Engineer: This site mixes nonpolar side chains with charges and exposed backbone, so a binder must cover greasy surface while accommodating polar groups that lose their water. The target is an SH3 domain-containing protein from Sphingomonas.

Target sequence: MPIDLRVDAVRGDLADVDLADRVFAPHYAKACAFNVIATTELRAAPSAEAETMVSLNPGEQFDLLDISGGWGWGRSAGAVGYVVSNAIEPL

Starting minibinder, 65 residues: NPLTEEEREFYEEYEQYKQEKFNDLYEYFLAKTGDEDEAERQARIVHDERLGEAGEIQFEAYFRR

In silico complex, binder last:
């Protein structure tokens, strides 16, 4: 089964634990439900200069897989990417 | 069967990783709440959900596949 990095939560150091039977990663994590609390953008990298993949609005769910350095990484709106951490909170 | 040396090293490294990720969650919650006890409490809840089972699944993929 092919992996699609736009929608499958895989990066060089971490993957969604649901993919453990399909991909190798140094570490795995289970997604945790968070909520978007301010209008923000899902980005391709953890940088304010990174390409915007999709805009996120308050009330949308963000399935968090990692949080570090002011950025959350996870799935929202059908895509995988980074969101500024102050725009999300646990559900 | 007893764990091999490589398997023990995996668990030691995974525990270090978990500590580092707990610290990241703690810092996030401290910024949100301004309360060290609440930040630790909330970080622990998310930490356990995020990584409580993932290490065993990763071990199975590496060593038992």
């Amino acid at each position: 089964m092919p992996i699609d990095l736009r929608v499958d939560a895989v990066r060089g150091d971490l993957a969604d634990v649901d993919l453990a039977d399909r991909v190798f990663a140094p570490h795995y994590a289970k997604a945790c439900a968070f909520n978007v609390i301010a209008t923000t953008e899902l980005r391709a990298a953890p940088s304010a200069e990174a390409e915007t993949m999709v805009s996120l609005n308050p009330g949308e769910q963000f399935d968090l897989l990692d949080i570090s350095g002011g950025w959350g990484w996870g799935r929202s709106a059908g895509a995988v990417g980074y969101v500024v951490s102050n725009a999300i909170e646990p559900l | 069967n007893p764990l091999t040396e490589e398997e023990r090293e995996f668990y030691e490294e995974y525990e270090q990783y978990k500590q580092e990720k707990f610290n990241d969650l703690y810092e996030y919650f401290l910024a949100k709440t301004g309360d060290e006890d609440e930040a630790e409490r909330q970080a622990r809840i998310v930490h356990d959900e995020r990584l409580g089972e993932a290490g065993e699944i990763q071990f199975e993929a590496y060593f038992r596949r």

Analyst: Two binder helices face the site. All structures and binding effects here are computed estimates, untested by experiment.

Engineer: Pick the word for the R50M mutant's predicted binding: stronger or weaker?

Analyst: Stronger, so it becomes the incumbent. This helix 2 position gives up a salt bridge to target D66 and a hydrogen bond to target L65's backbone. Methionine keeps the backbone bond to target K30 and nestles against target C32, L64 and L65, a patch that probably suits a flexible nonpolar chain.

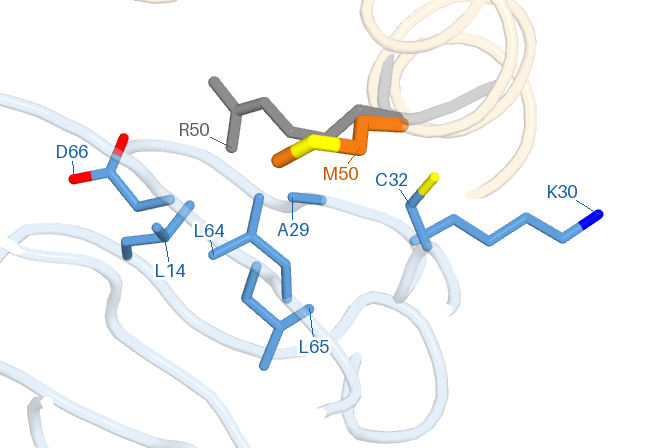
R50M, with the old side chain gray, the new one orange, and target residues including C32, L64, L65 and D66 blue. Here and below, any dashes link polar atoms that lie close in one sampled model; the description keeps to bonds found in a majority of the models.

Engineer: Is it true that F29R/K32Y, in helix 1, would leave binding unaffected?

Analyst: Yes, essentially, in the prediction, and the incumbent stays. Arginine rests on target P90 as phenylalanine does, while tyrosine trades lysine's hydrogen bonds to the backbone of target N86 and I88 for one to target E89.

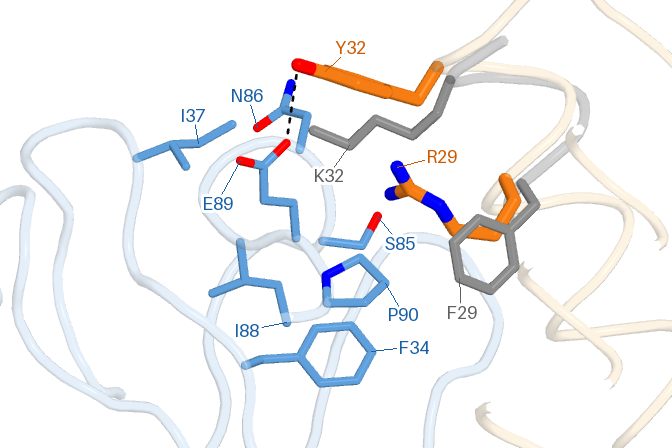
F29R/K32Y with target N86, I88, E89 and P90.

Engineer: Does Q58A weaken the interaction?

Analyst: No, the modeled interaction tightens, and the swap is kept. Both side chains touch target Y28 from helix 2. Binder A61 gains contact with target D21, while binder Y62 loses target Y28. Small, helix-favoring alanine may fit this spot more easily.

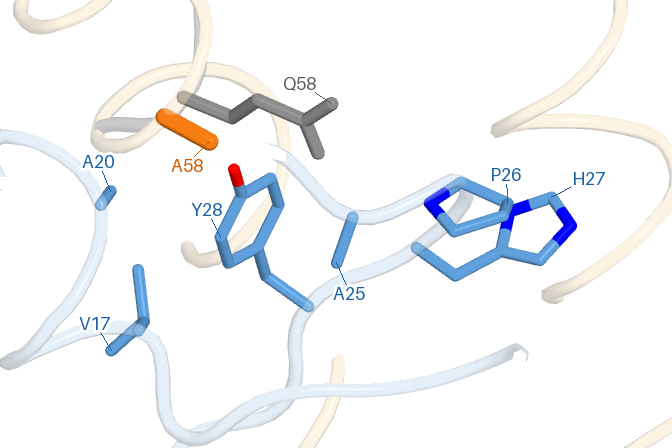
Q58A with target A20, P26 and Y28.

Engineer: Assume K32L is introduced. Is binding predicted to drop?

Analyst: No, it should stay level, so lysine remains. Leucine simply lies against target E89, giving up a salt bridge there and hydrogen bonds to the target backbone. Those polar links may offer little advantage over contact with water.

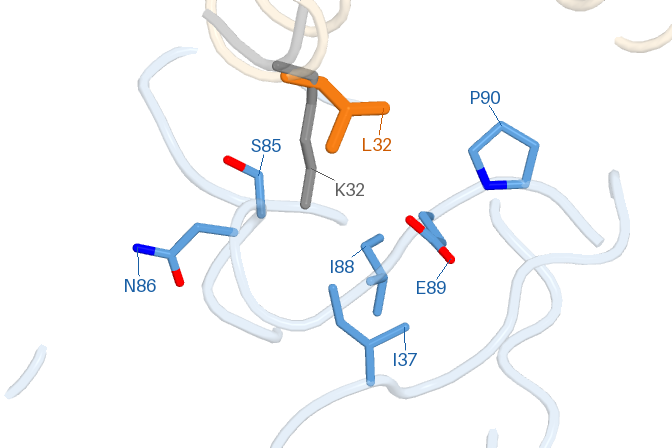
K32L with target N86, I88 and E89.

Engineer: Could N1S/Y62R weaken the interaction?

Analyst: Unlikely; it is predicted to strengthen it, and both swaps join the incumbent. Binder position 1, in a loop, has no lasting target contact either way, and arginine in helix 2 leans on target F24 as tyrosine does. The contacts explain neither the gain nor which swap supplies it.

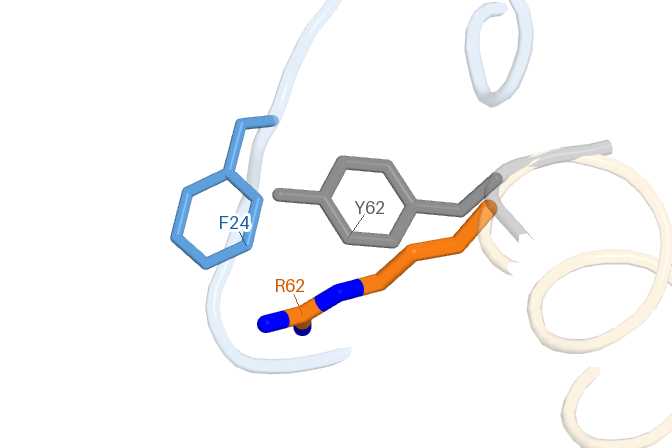
Y62R with target F24.

Engineer: Rank E13Q/K32E against the incumbent: which binds more strongly?

Analyst: Neither; the predictions look equivalent, so nothing is adopted. Binder position 13, in helix 1, only grazes target H27 in both. Glutamate loses lysine's bond to target I88's backbone and sits near the like-charged target E89, yet the pair is tolerated.

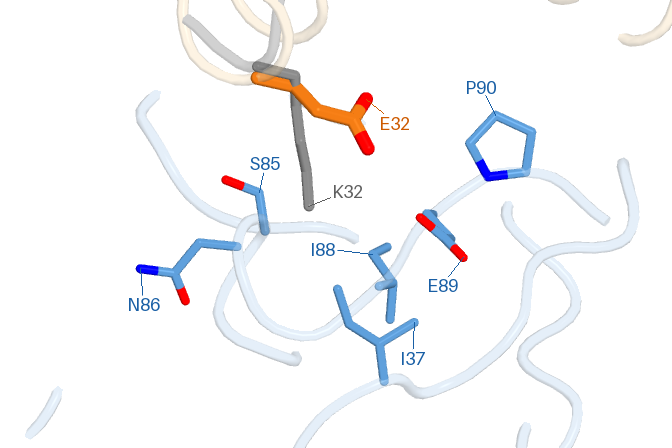
K32E with target I88 and E89.

Engineer: Is the K32R mutant's predicted binding stronger or weaker?

Analyst: Neither; about equal, and the incumbent holds. Arginine exchanges the bond to target I88's backbone for a salt bridge with target E89. Charge at this position seems to matter little.

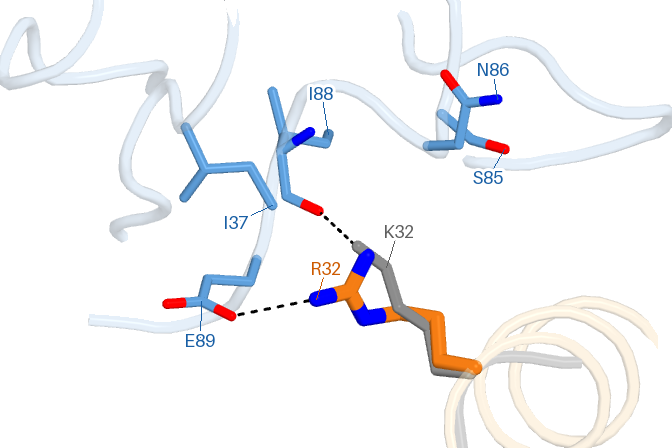
K32R with target N86, I88 and E89.

Engineer: Would A54G/R62Y leave binding unaffected?

Analyst: Yes, essentially, as modeled, so neither is kept. Glycine in helix 2 loses alanine's packing against target V17 and A29, and tyrosine retains target F24. New contacts, including binder Y14 with target H27, may compensate.

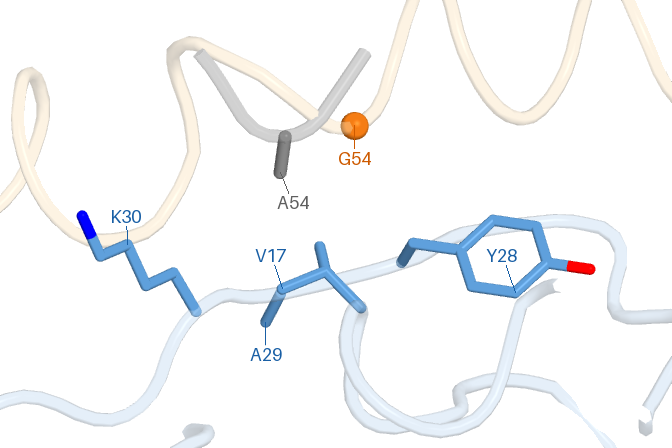
A54G with target V17, Y28 and A29.

Engineer: Does A58P weaken the interaction?

Analyst: Yes, the predicted interaction weakens, and alanine stays. Proline still meets target Y28, but contacts elsewhere with target L14, V17 and C32 disappear. Lacking an amide hydrogen, proline probably distorts helix 2.

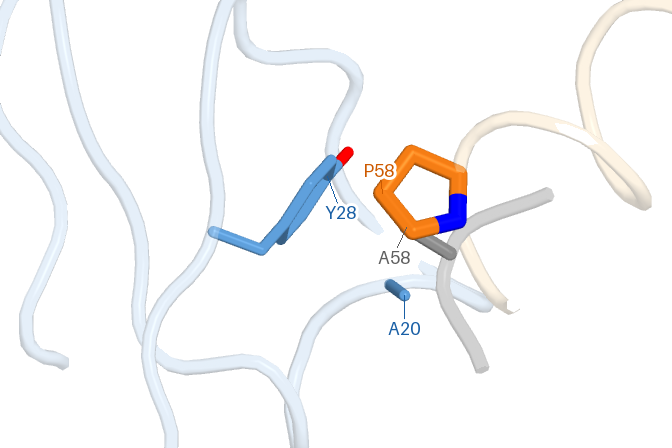
A58P with target A20 and Y28.

Engineer: Suppose V46D/R62Q is introduced. Is binding predicted to drop?

Analyst: No, it is predicted to stay level, leaving the incumbent in place. Aspartate in helix 2 keeps valine's contacts with target C32 and F34. At binder position 62, contact shifts from target F24 to target Y28, with a hydrogen bond. One swap could mask the other's effect.

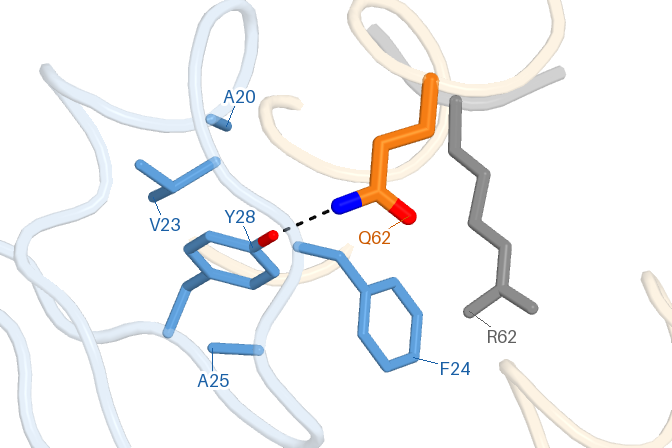
R62Q with target F24 and Y28.

Engineer: Could M50Y weaken the interaction?

Analyst: Yes, the predicted loss is large, so methionine stays. Tyrosine holds target K30 and L65 and reaches target A29, but loses target C32 and L64. Its rigid, polar-tipped ring probably cannot follow the surface as methionine does.

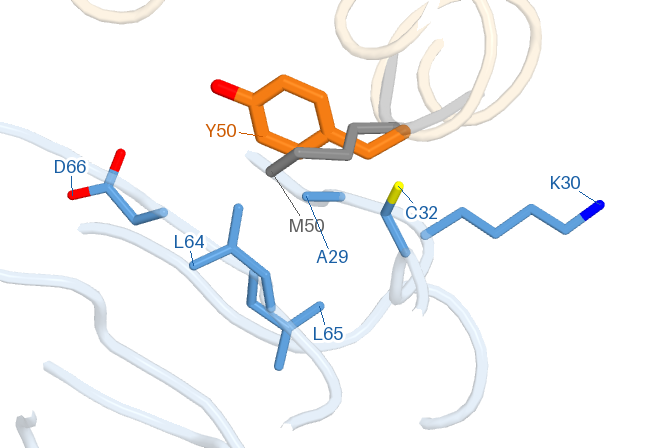
M50Y with target A29, C32, L64 and L65.

Engineer: Which binds more strongly, Y28F/M50F or the incumbent?

Analyst: The incumbent, by prediction. Binder Y28, in helix 1, loses its hydroxyl and its bond to target I88's backbone. Binder F50 keeps methionine's partners but also presses against the charged target D66. Either change could cost something, and this mutant cannot separate them.

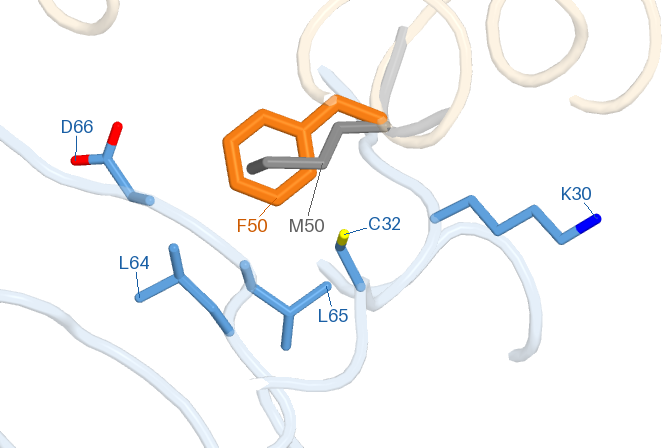
M50F with target C32, L64, L65 and D66.

Engineer: Pick the word for M50R/R62Y: stronger or weaker?

Analyst: Much weaker in the prediction, so both reversions are dropped. Arginine regains its salt bridge to target D66 but loses packing against target L64 and L65, while tyrosine adds hydrogen bonds to target V23 and Y28. Given R50M's effect alone, losing methionine is the likelier cause, though tyrosine may contribute.

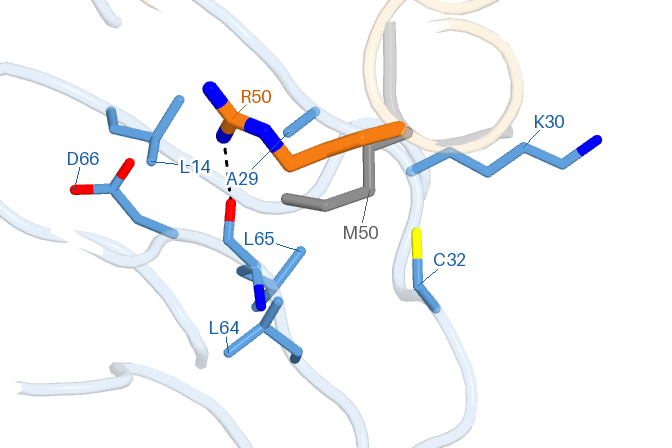
M50R with target C32, L64, L65 and D66.

Engineer: Is it true that Y17L/D24R would leave binding unaffected?

Analyst: No, binding is expected to drop, and the incumbent stands. Both sit in helix 1. Leucine keeps target H27 but no longer reaches target L14, while arginine touches target S68 as aspartate does. Lost aromatic coverage is a plausible cause, but so is the charge reversal.

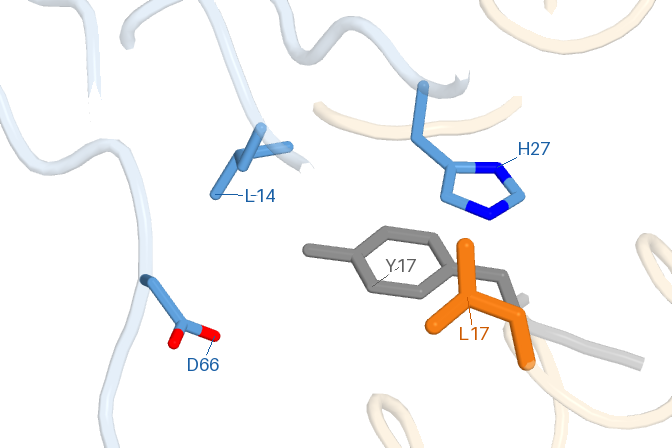
Y17L with target L14, H27 and D66.

Engineer: Assume K32L is introduced now that the incumbent carries N1S/Y62R. Is binding predicted to drop?

Analyst: No, it again looks level and is not adopted. Contact with target E89 replaces the hydrogen bond to target I88's backbone, suggesting once more that this bond is dispensable.

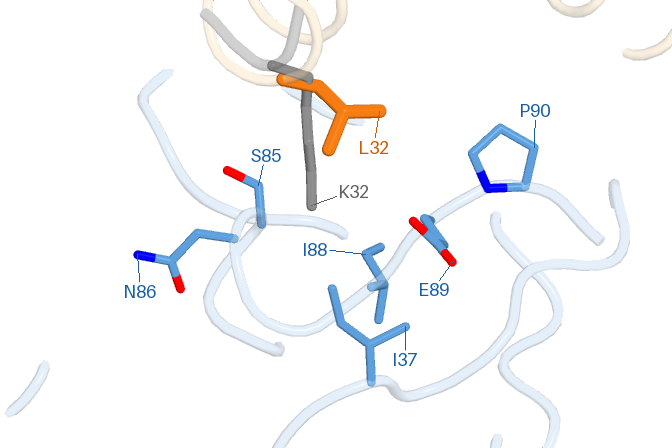
K32L with target I88, E89 and P90.

Engineer: Could D24N/M50A weaken the interaction?

Analyst: Yes, it likely does in the model, so the incumbent remains. Asparagine preserves contact with target S68. Alanine keeps the backbone bond to target K30 but falls short of target C32, L64 and L65. That uncovered patch is the likelier cause, although the swaps come together.

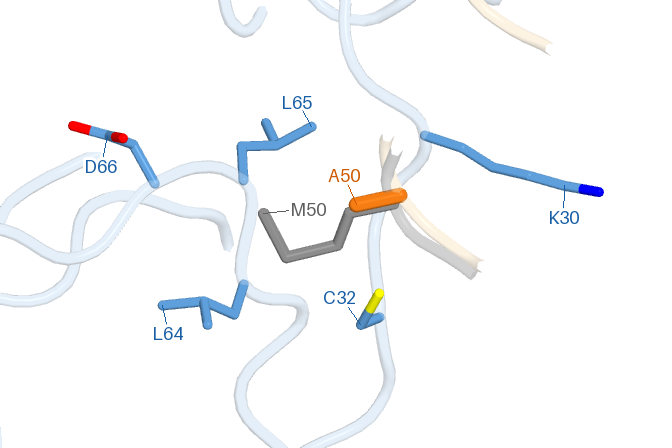
M50A with target K30, C32, L64 and L65.

Engineer: Rank Y28F alone against the incumbent: which binds more strongly?

Analyst: Neither; they are computed to be equivalent, and tyrosine stays. The ring still lies against target F34, I67 and S85 without the bond to target I88. The hydroxyl appears optional, which points to M50F as the liability in Y28F/M50F.

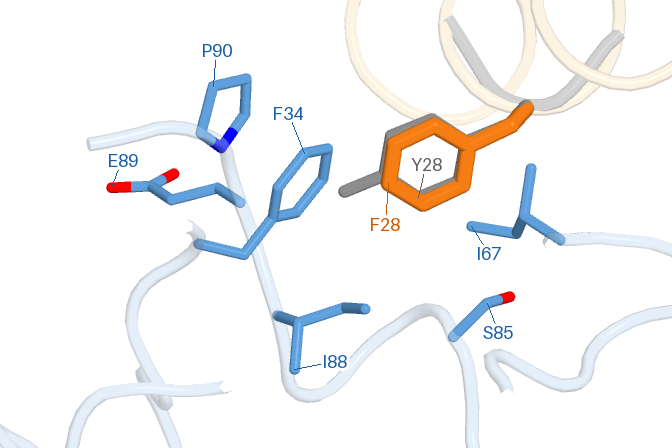
Y28F with target F34, I67, S85 and I88.

Engineer: Is the A61V mutant's predicted binding stronger or weaker?

Analyst: Neither; about equal, so alanine remains. Valine, late in helix 2, meets target F24 and Y28 instead of target A20. Elsewhere binder Y14 gains contacts while binder Y17 and A54 lose some, so the changes may cancel.

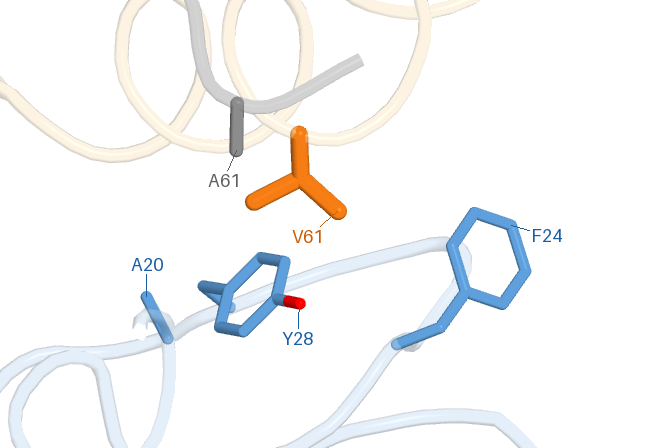
A61V with target A20, F24 and Y28, the old binder laid onto the new pose.

Engineer: Which design comes out best overall?

Analyst: The one carrying N1S/R50M/Q58A/Y62R. It is predicted to bind far better than the start, and its interface is modeled with confidence.

Final sequence: SPLTEEEREFYEEYEQYKQEKFNDLYEYFLAKTGDEDEAERQARIVHDEMLGEAGEIAFEARFRR

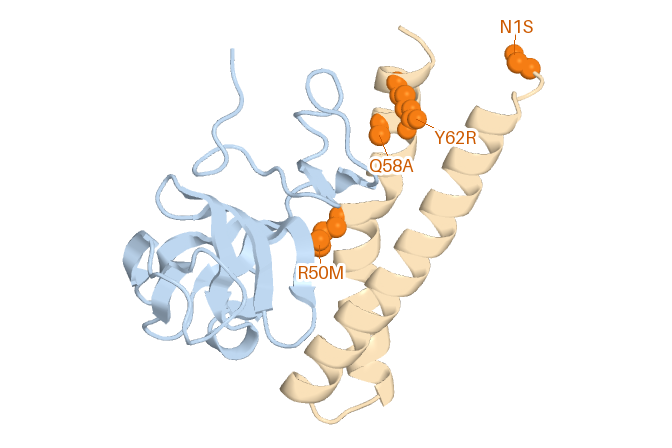
The final complex, with the target pale blue, the binder pale orange and side chains that differ from the start as orange spheres.

Engineer: What does this target want from a binder?

Analyst: Most clearly, the predictions favor a flexible nonpolar side chain at binder position 50, with methionine covering target C32, L64 and L65. They also favor alanine at binder position 58, against target Y28.

On helix 1, binder position 28 covers target F34 and I67 with either tyrosine or phenylalanine, and binder Y17, spanning target L14 and H27, looks worth keeping. Binder K21 pairs with target D66 and binder L25 meets target I67, though neither is varied. Binder position 32 tolerates diverse chemistry, and binder S1 and R62 are supported only as a pair.

The predictions argue against proline at binder position 58 and against arginine, aromatic rings or, less certainly, alanine at binder position 50. On that nonpolar patch, they favor a close fit over an extra salt bridge.